A binder at this site had to satisfy several kinds of chemistry at once: strand backbone in need of hydrogen-bond partners, aliphatic and aromatic side chains in need of cover, and a helical flank bearing charges. The target was a PqqD family protein from Bacteroidota, and the binder was a nanobody. All structures and outcomes here were computed, and none was checked by experiment.

Target sequence: MDLDRIYRLKQEVVMHAFGDQVYVIPVRNNLADMTHILGLNMTAARIWKELSIGNTPDQVIRDLAADYEAPSVEIRHEMVRFLNEIKDFFEDDTQSGGIHN

Starting nanobody: EVQLVESGGGLVQAGGFLRLSCELRGSTSNSNIVAWFRQAPGKEREFVAGMIGSPLYAEFVKGRFTISRDNAKSTVYLQMSSLKPEDTAIYFCARDTPTYGRGITIYDLYWGRGTQVTVSS

Numbering ran sequentially along each chain and followed no antibody scheme. At the start, the binder's CDR3 loop paired its backbone with the target's through Gly103, Thr105 and Tyr107, while Ile33 in CDR1 and Ile52 in CDR2 rested against target Tyr23. Each mutant was made from the incumbent, the best design so far, and compared with it.

Carrying glutamine in place of Gly103 and phenylalanine in place of Asp108, both in CDR3, the binder was predicted to be greatly impaired in binding. Gly103 had bonded to the backbone of target Asn41, and Asp108 to target His36. The mutant could not be placed reliably, so its contacts offered no explanation.

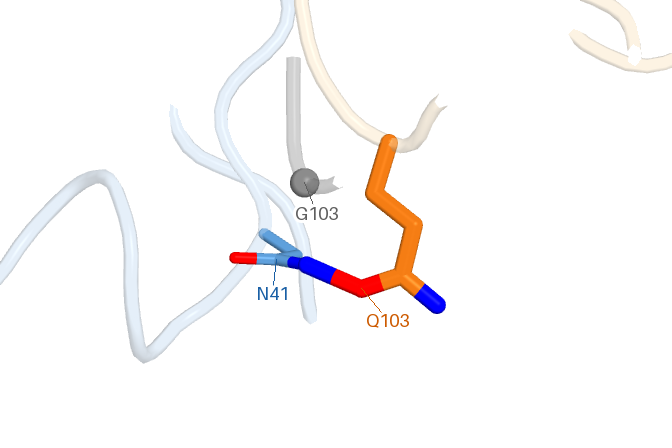
Glutamine in place of Gly103 near target Asn41, with old side chains gray, new ones orange and target residues blue in the close-ups. Dashes in these pictures mark polar contacts in a single prediction; the description keeps to bonds found in a majority of the models.

With glutamate in place of Ile33 and tyrosine in place of Gly101 in CDR3, the binder was expected to bind far less readily. Ile33 had covered target Tyr23 and Ile37, whereas Gly101 had no lasting contact. No dependable pose emerged, but a carboxylate would plausibly be costly against that nonpolar patch.

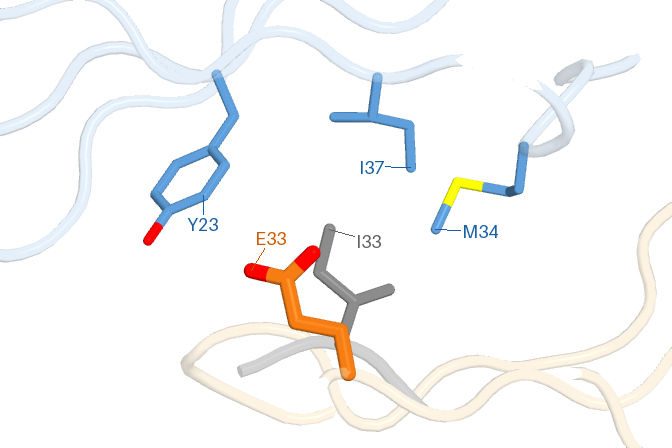
Overlay of glutamate in place of Ile33, with target Tyr23, Met34 and Ile37.

Under the mutant with valine in place of Ile104 and tyrosine in place of Leu109, both in CDR3, the modelled interaction was favoured. Valine kept the contacts with target Leu38, Leu40, Phe82 and Glu85. Leu109 had rested on target Thr35; tyrosine also covered target Met34 and hydrogen-bonded to its backbone, and framework Phe37 reached Thr35. The added reach and polar tip offered a likely explanation, though neither mutation was tested alone. This became the incumbent.

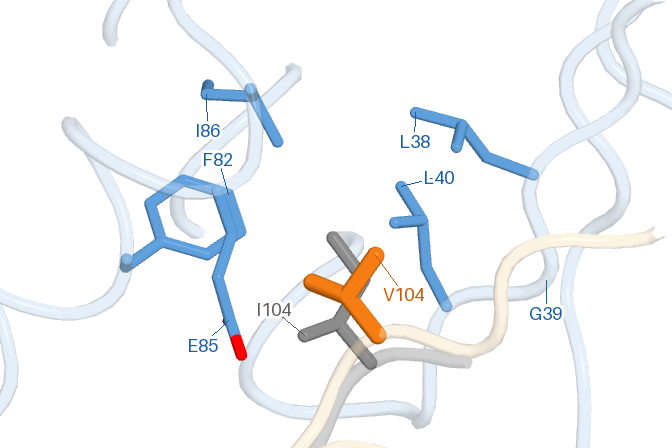
Valine in place of Ile104, with target Leu38, Leu40, Phe82 and Glu85.

Carrying asparagine in place of Arg102 and glutamate in place of Asp108, the binder was about unchanged in predicted binding, and the incumbent stayed. Arg102, in CDR3, had formed a salt bridge with target Glu78 while lying near the like charge of target Arg81, so its net value may have been small. Asn102 instead made a backbone hydrogen bond with target Glu85. Asp108 by now only grazed target Thr35, and glutamate found no steady partner.

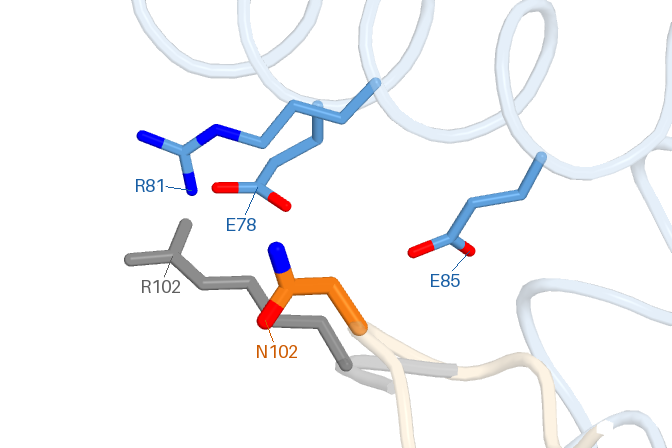
Asparagine in place of Arg102, with target Glu78, Arg81 and Glu85.

Given glutamate in place of Gly103 and leucine in place of Ile106, the binder was computed to bind less readily. The backbone bond to target Asn41 survived, but the new carboxylate lay near target Glu78 and Glu85, suggesting repulsion. Leucine, like isoleucine, only brushed target Ile37 and Leu38.

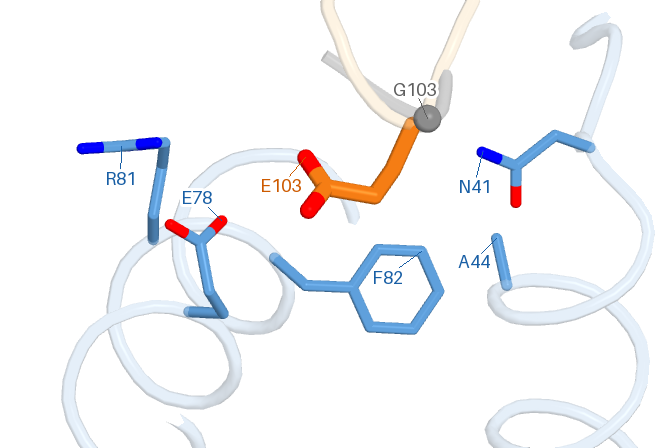
Glutamate in place of Gly103, with target Asn41, Glu78 and Arg81.

With valine in place of Ile52 and isoleucine in place of Val104, interaction was predicted to be disfavoured. Val52 kept the backbone bond to target His16 and the packing against His16 and Tyr23, and added target Met34. Ile104, although larger than valine, lost target Leu38. These small shifts did not clearly explain the decline.

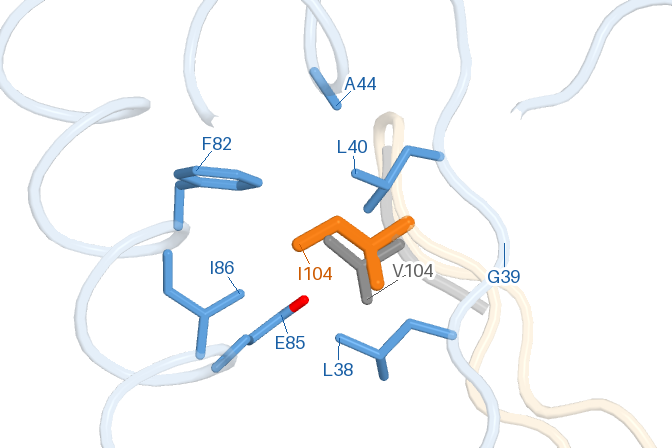
Isoleucine in place of Val104, with target Leu38, Leu40 and Phe82.

Carrying alanine in place of Gly53 in CDR2 and histidine in place of Arg102, the binder was severely impaired in modelled binding. Alanine made fuller contact with target Phe18, and His102 traded the salt bridge to target Glu78 for a backbone bond with Glu85. Elsewhere, hydrogen bonds from Ile52 to target His16 and from Thr105 to target Gln21 disappeared, suggesting that both loops had been disturbed.

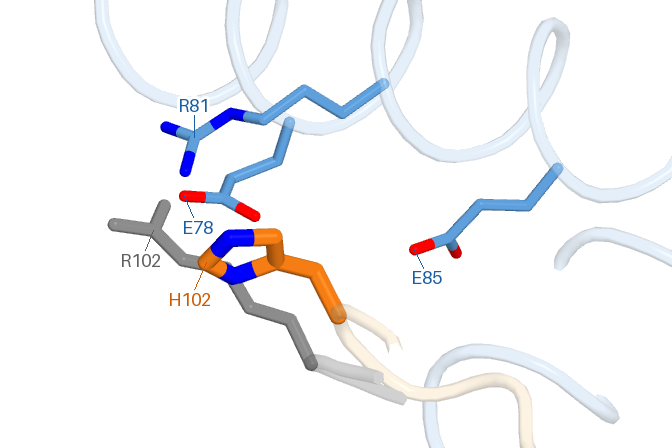
Histidine in place of Arg102, with target Glu78, Arg81 and Glu85.

With glutamate in place of Gly101 and threonine in place of Gly103, the binder was expected to engage the target far less readily. Gly101 had skimmed target Glu85, and Gly103 had paired with target Asn41. The new pose was uncertain, leaving repulsion from Glu85 and crowding by the branched threonine as conjectures.

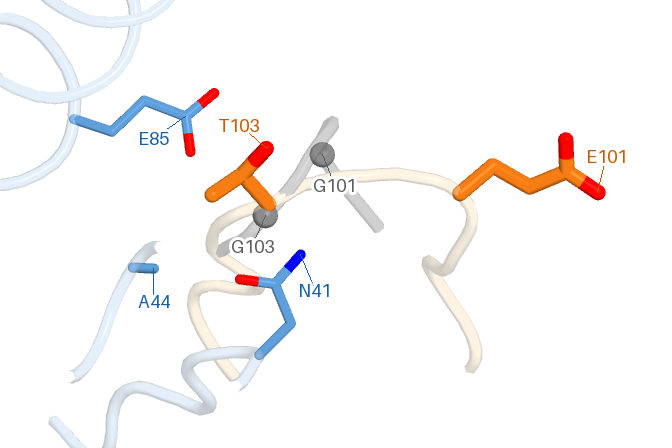
Threonine in place of Gly103 and glutamate in place of Gly101, with target Asn41, Ala44 and Glu85.

Under the mutant with arginine in place of Val104 and phenylalanine in place of Tyr107, the computed interaction was strongly disfavoured. No trustworthy complex resulted. Arginine would have brought charge to where valine met target Leu38, Leu40 and Phe82, and phenylalanine lacked the hydroxyl that had presumably bonded to target Gln21. Either could have been responsible.

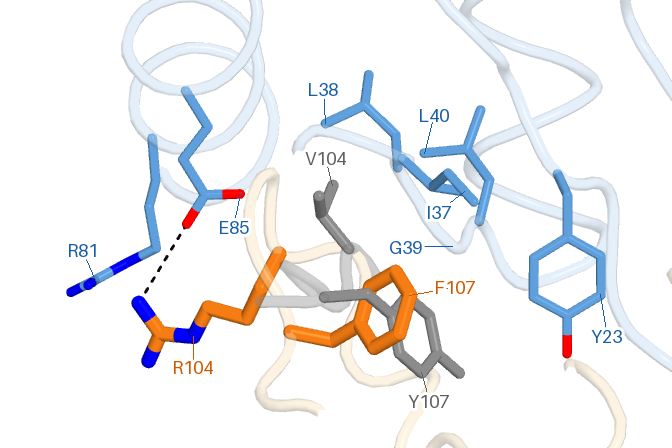
Phenylalanine in place of Tyr107 and arginine in place of Val104, with target Tyr23, Leu38 and Leu40.

Carrying leucine in place of Gly53 and tryptophan in place of Tyr107, the binder was predicted to be heavily impaired in binding. Gly53 had lightly touched target Phe18, while Tyr107 had nestled against target Tyr23, Ile37, Leu38 and Gly39. Both replacements added bulk that may not have fitted, though no reliable pose confirmed this.

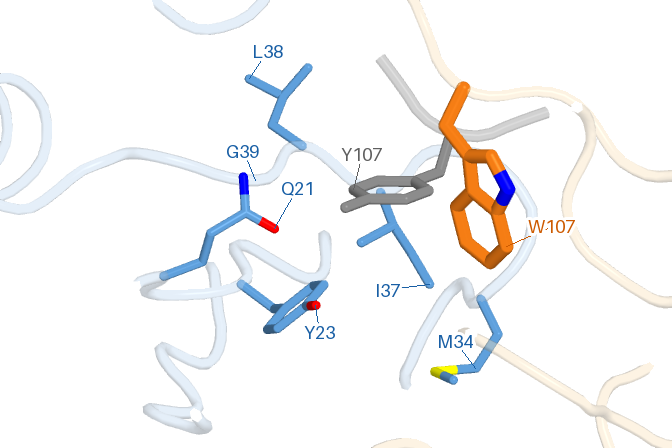
Overlay of tryptophan in place of Tyr107, with target Gln21, Tyr23 and Ile37.

Given phenylalanine in place of Ile52 and tyrosine in place of Val104, the binder was modelled as binding far less readily. Phe52 reached target Ile25 and Ile37 but let go of His16, and Tyr104 kept target Phe82 and Glu85 but lost Leu38 and Leu40. Binder Ser54 picked up target His16, while binder Ile33 and Phe37 lost packing. The larger rings seemed to have reseated the nanobody.

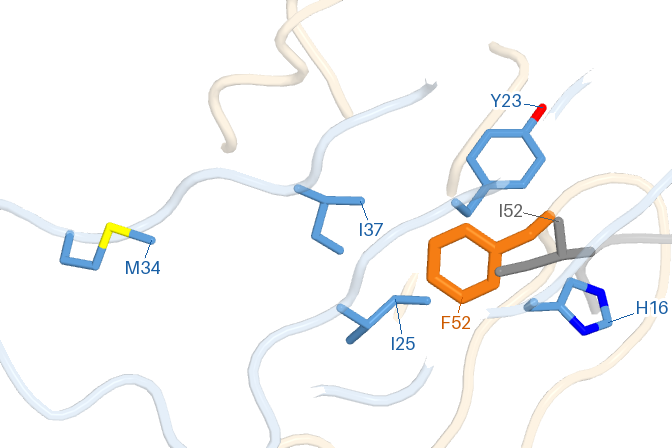
Phenylalanine in place of Ile52, with target His16, Tyr23, Ile25 and Ile37.

With glutamine in place of Ile52 and leucine in place of Asp108, the predicted interaction was sharply disfavoured. Ile52 had lain against the rings of target His16 and Tyr23, whereas Asp108 had scarcely met the target. A polar amide may have covered those rings poorly, but the pose was too uncertain to tell.

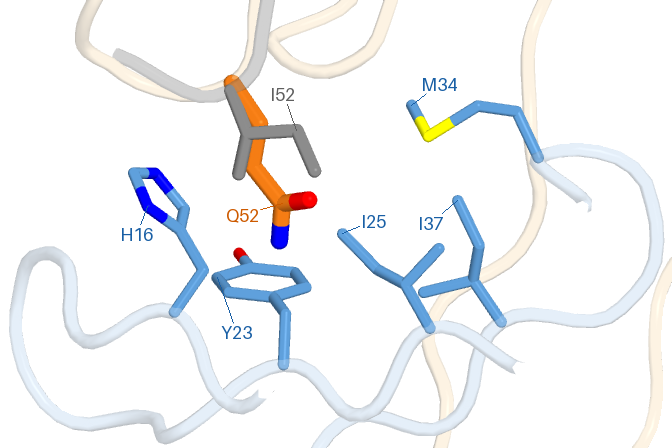
Overlay of glutamine in place of Ile52, with target His16, Tyr23 and Ile25.

Carrying glycine in place of Arg102 and phenylalanine in place of Tyr109, the binder was impaired in computed binding. Glycine gave up the salt bridge to target Glu78. Phe109 lay against target Thr35 and Ile37, losing both the packing and the hydrogen bond with Met34, and Thr105 lost its bond to target Gln21. This was consistent with a useful role for the tyrosine hydroxyl.

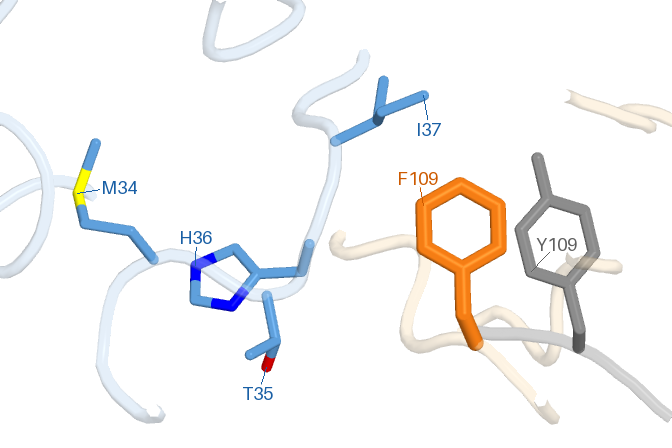
Phenylalanine in place of Tyr109, with target Met34, Thr35 and Ile37.

With glycine in place of Arg102 and arginine in place of Ile106, the binder was predicted to bind more readily. Where isoleucine had made only glancing contact, Arg106 lay along target Leu38 and engaged target Glu85 through a salt bridge and a bond to its backbone. Gly102 lost the bridge to target Glu78 but also removed a positive charge from beside target Arg81. The loop's charge was probably better placed, and this mutant became the incumbent.

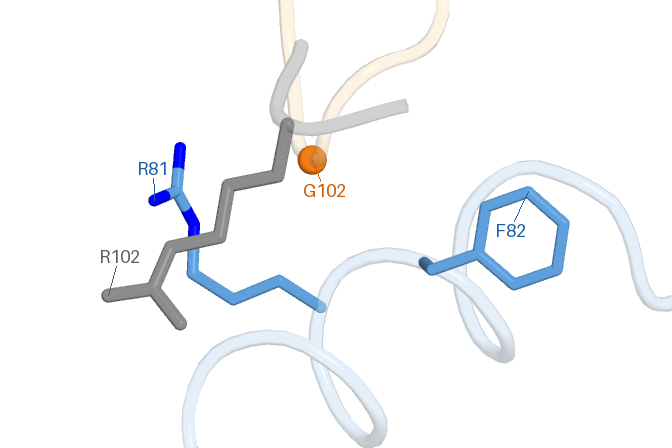
Overlay of glycine in place of Arg102, with target Arg81 and Phe82.

Under the mutant with asparagine in place of Val104 and arginine in place of Tyr107, the modelled interaction was strongly disfavoured. Asn104 left the hydrophobic patch and only grazed target Glu85. Arg107 kept the backbone pairing with target Ile37 but lost Gln21 and Tyr23, and Gly103 came away from target Asn41. Putting polar groups over these nonpolar surfaces apparently loosened CDR3.

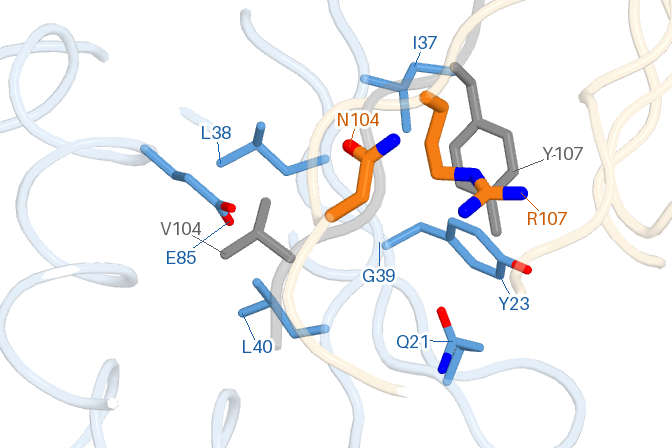
Arginine in place of Tyr107 and asparagine in place of Val104, with target Gln21, Tyr23, Leu40 and Glu85.

Carrying methionine in place of Gly101 and serine in place of Thr105, the binder was expected to be greatly impaired in binding. Gly101 had brushed target Arg81 and Glu85, while Thr105 had bonded to target Gln21 and both paired and packed with Gly39. Without a credible new pose, the cause remained open.

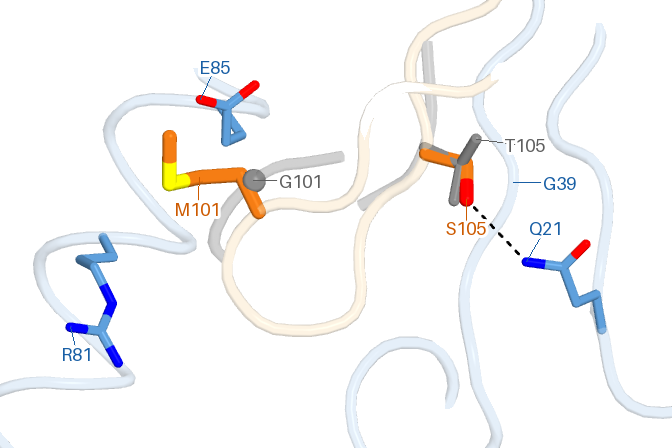
Serine in place of Thr105 and methionine in place of Gly101, with target Gln21, Gly39 and Glu85.

Given histidine in place of Gly102 and serine in place of Thr105, the binder was computed to bind far less readily. Histidine turned a slight touch on target Arg81 into packing and a hydrogen bond. Serine kept the backbone pairing with target Gly39 but lost the packing there and the bond to target Gln21. Threonine's methyl may have filled space and oriented its hydroxyl, although histidine could have shared the blame.

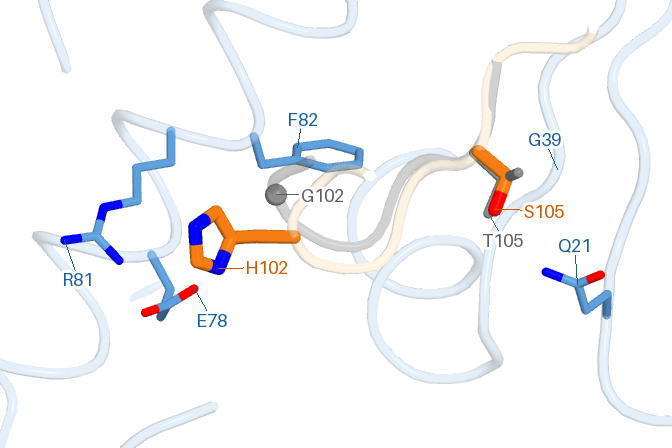
Serine in place of Thr105 and histidine in place of Gly102, with target Gln21, Gly39 and Arg81.

With glutamate in place of Gly102 and histidine in place of Thr105, interaction was predicted to be disfavoured. Glu102 hardly reached target Asn41. His105, like serine, retained only the backbone bond to target Gly39, again suggesting a specific fit for threonine. Gains elsewhere, including a salt bridge from Arg106 to target Asp88, did not compensate.

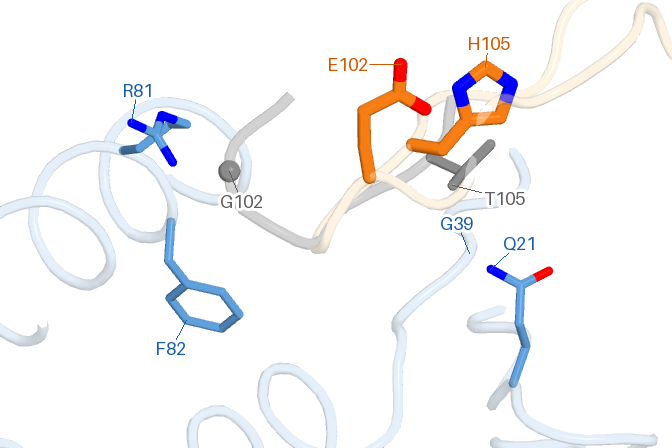
Histidine in place of Thr105 and glutamate in place of Gly102, with target Gln21, Gly39 and Arg81.

Carrying asparagine in place of Thr97 and tyrosine in place of Gly101, both in CDR3, the binder was improved in predicted binding. Position 97 had no steady target contact before or after. Tyr101 leaned on target Glu85, which glycine had only skimmed, while Ile52 gained target Phe18 and Tyr107 regained target Gly39. The extra packing may have helped, though an indirect effect of Asn97 was also possible. This became the incumbent, suggesting that the earlier Tyr101 mutant had suffered from its Glu33.

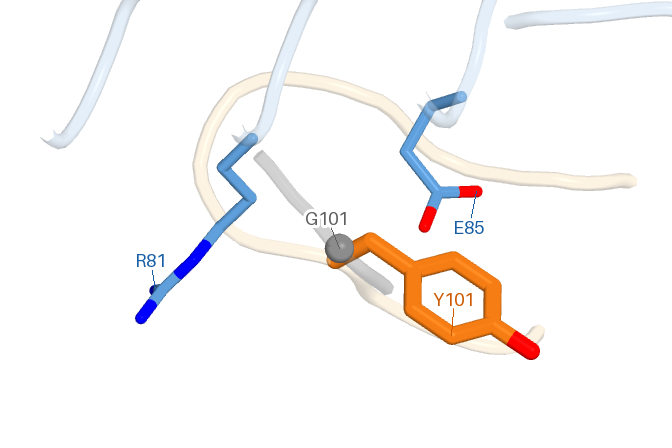
Tyrosine in place of Gly101, with target Arg81 and Glu85.

That incumbent was the best design overall and was predicted to bind far better than the start. It carried Asn97, Tyr101, Gly102, Val104, Arg106 and Tyr109.

Final sequence: EVQLVESGGGLVQAGGFLRLSCELRGSTSNSNIVAWFRQAPGKEREFVAGMIGSPLYAEFVKGRFTISRDNAKSTVYLQMSSLKPEDTAIYFCARDNPTYYGGVTRYDYYWGRGTQVTVSS

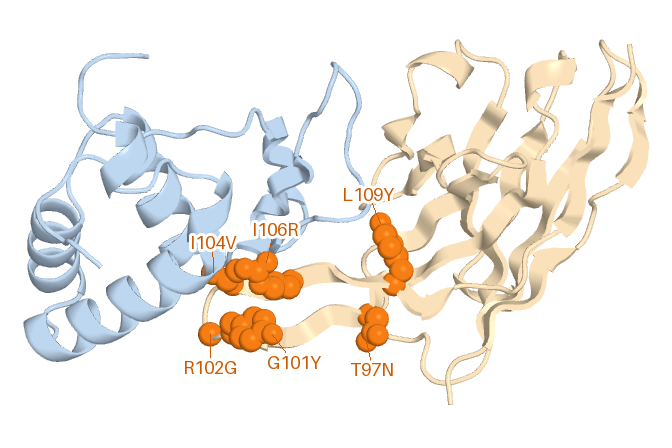
The whole final complex, with the target pale blue, the binder pale orange and side chains that differ from the start as orange spheres.

The predictions favoured a CDR3 whose backbone paired with target Asn41, Gly39 and Ile37 through glycine at 103, threonine at 105 and tyrosine at 107, the latter two also bonding to target Gln21. They favoured a compact aliphatic residue at 104 against target Leu40 and Phe82, and isoleucines at 33 and 52 around target Tyr23. Gains came with side chains that reached further from this core: tyrosine at 109 to target Met34, and arginine at 106 and tyrosine at 101 to target Glu85. Position 102 did not need its salt bridge.

Disfavoured mutants included those with polar or aromatic replacements at 52 and 104, acids at 33 or facing the target's helical glutamates, side chains added at 53 or 103, and any tested replacement of Thr105 or Tyr107. Because mutations always came in pairs, each single-position preference remained an inference.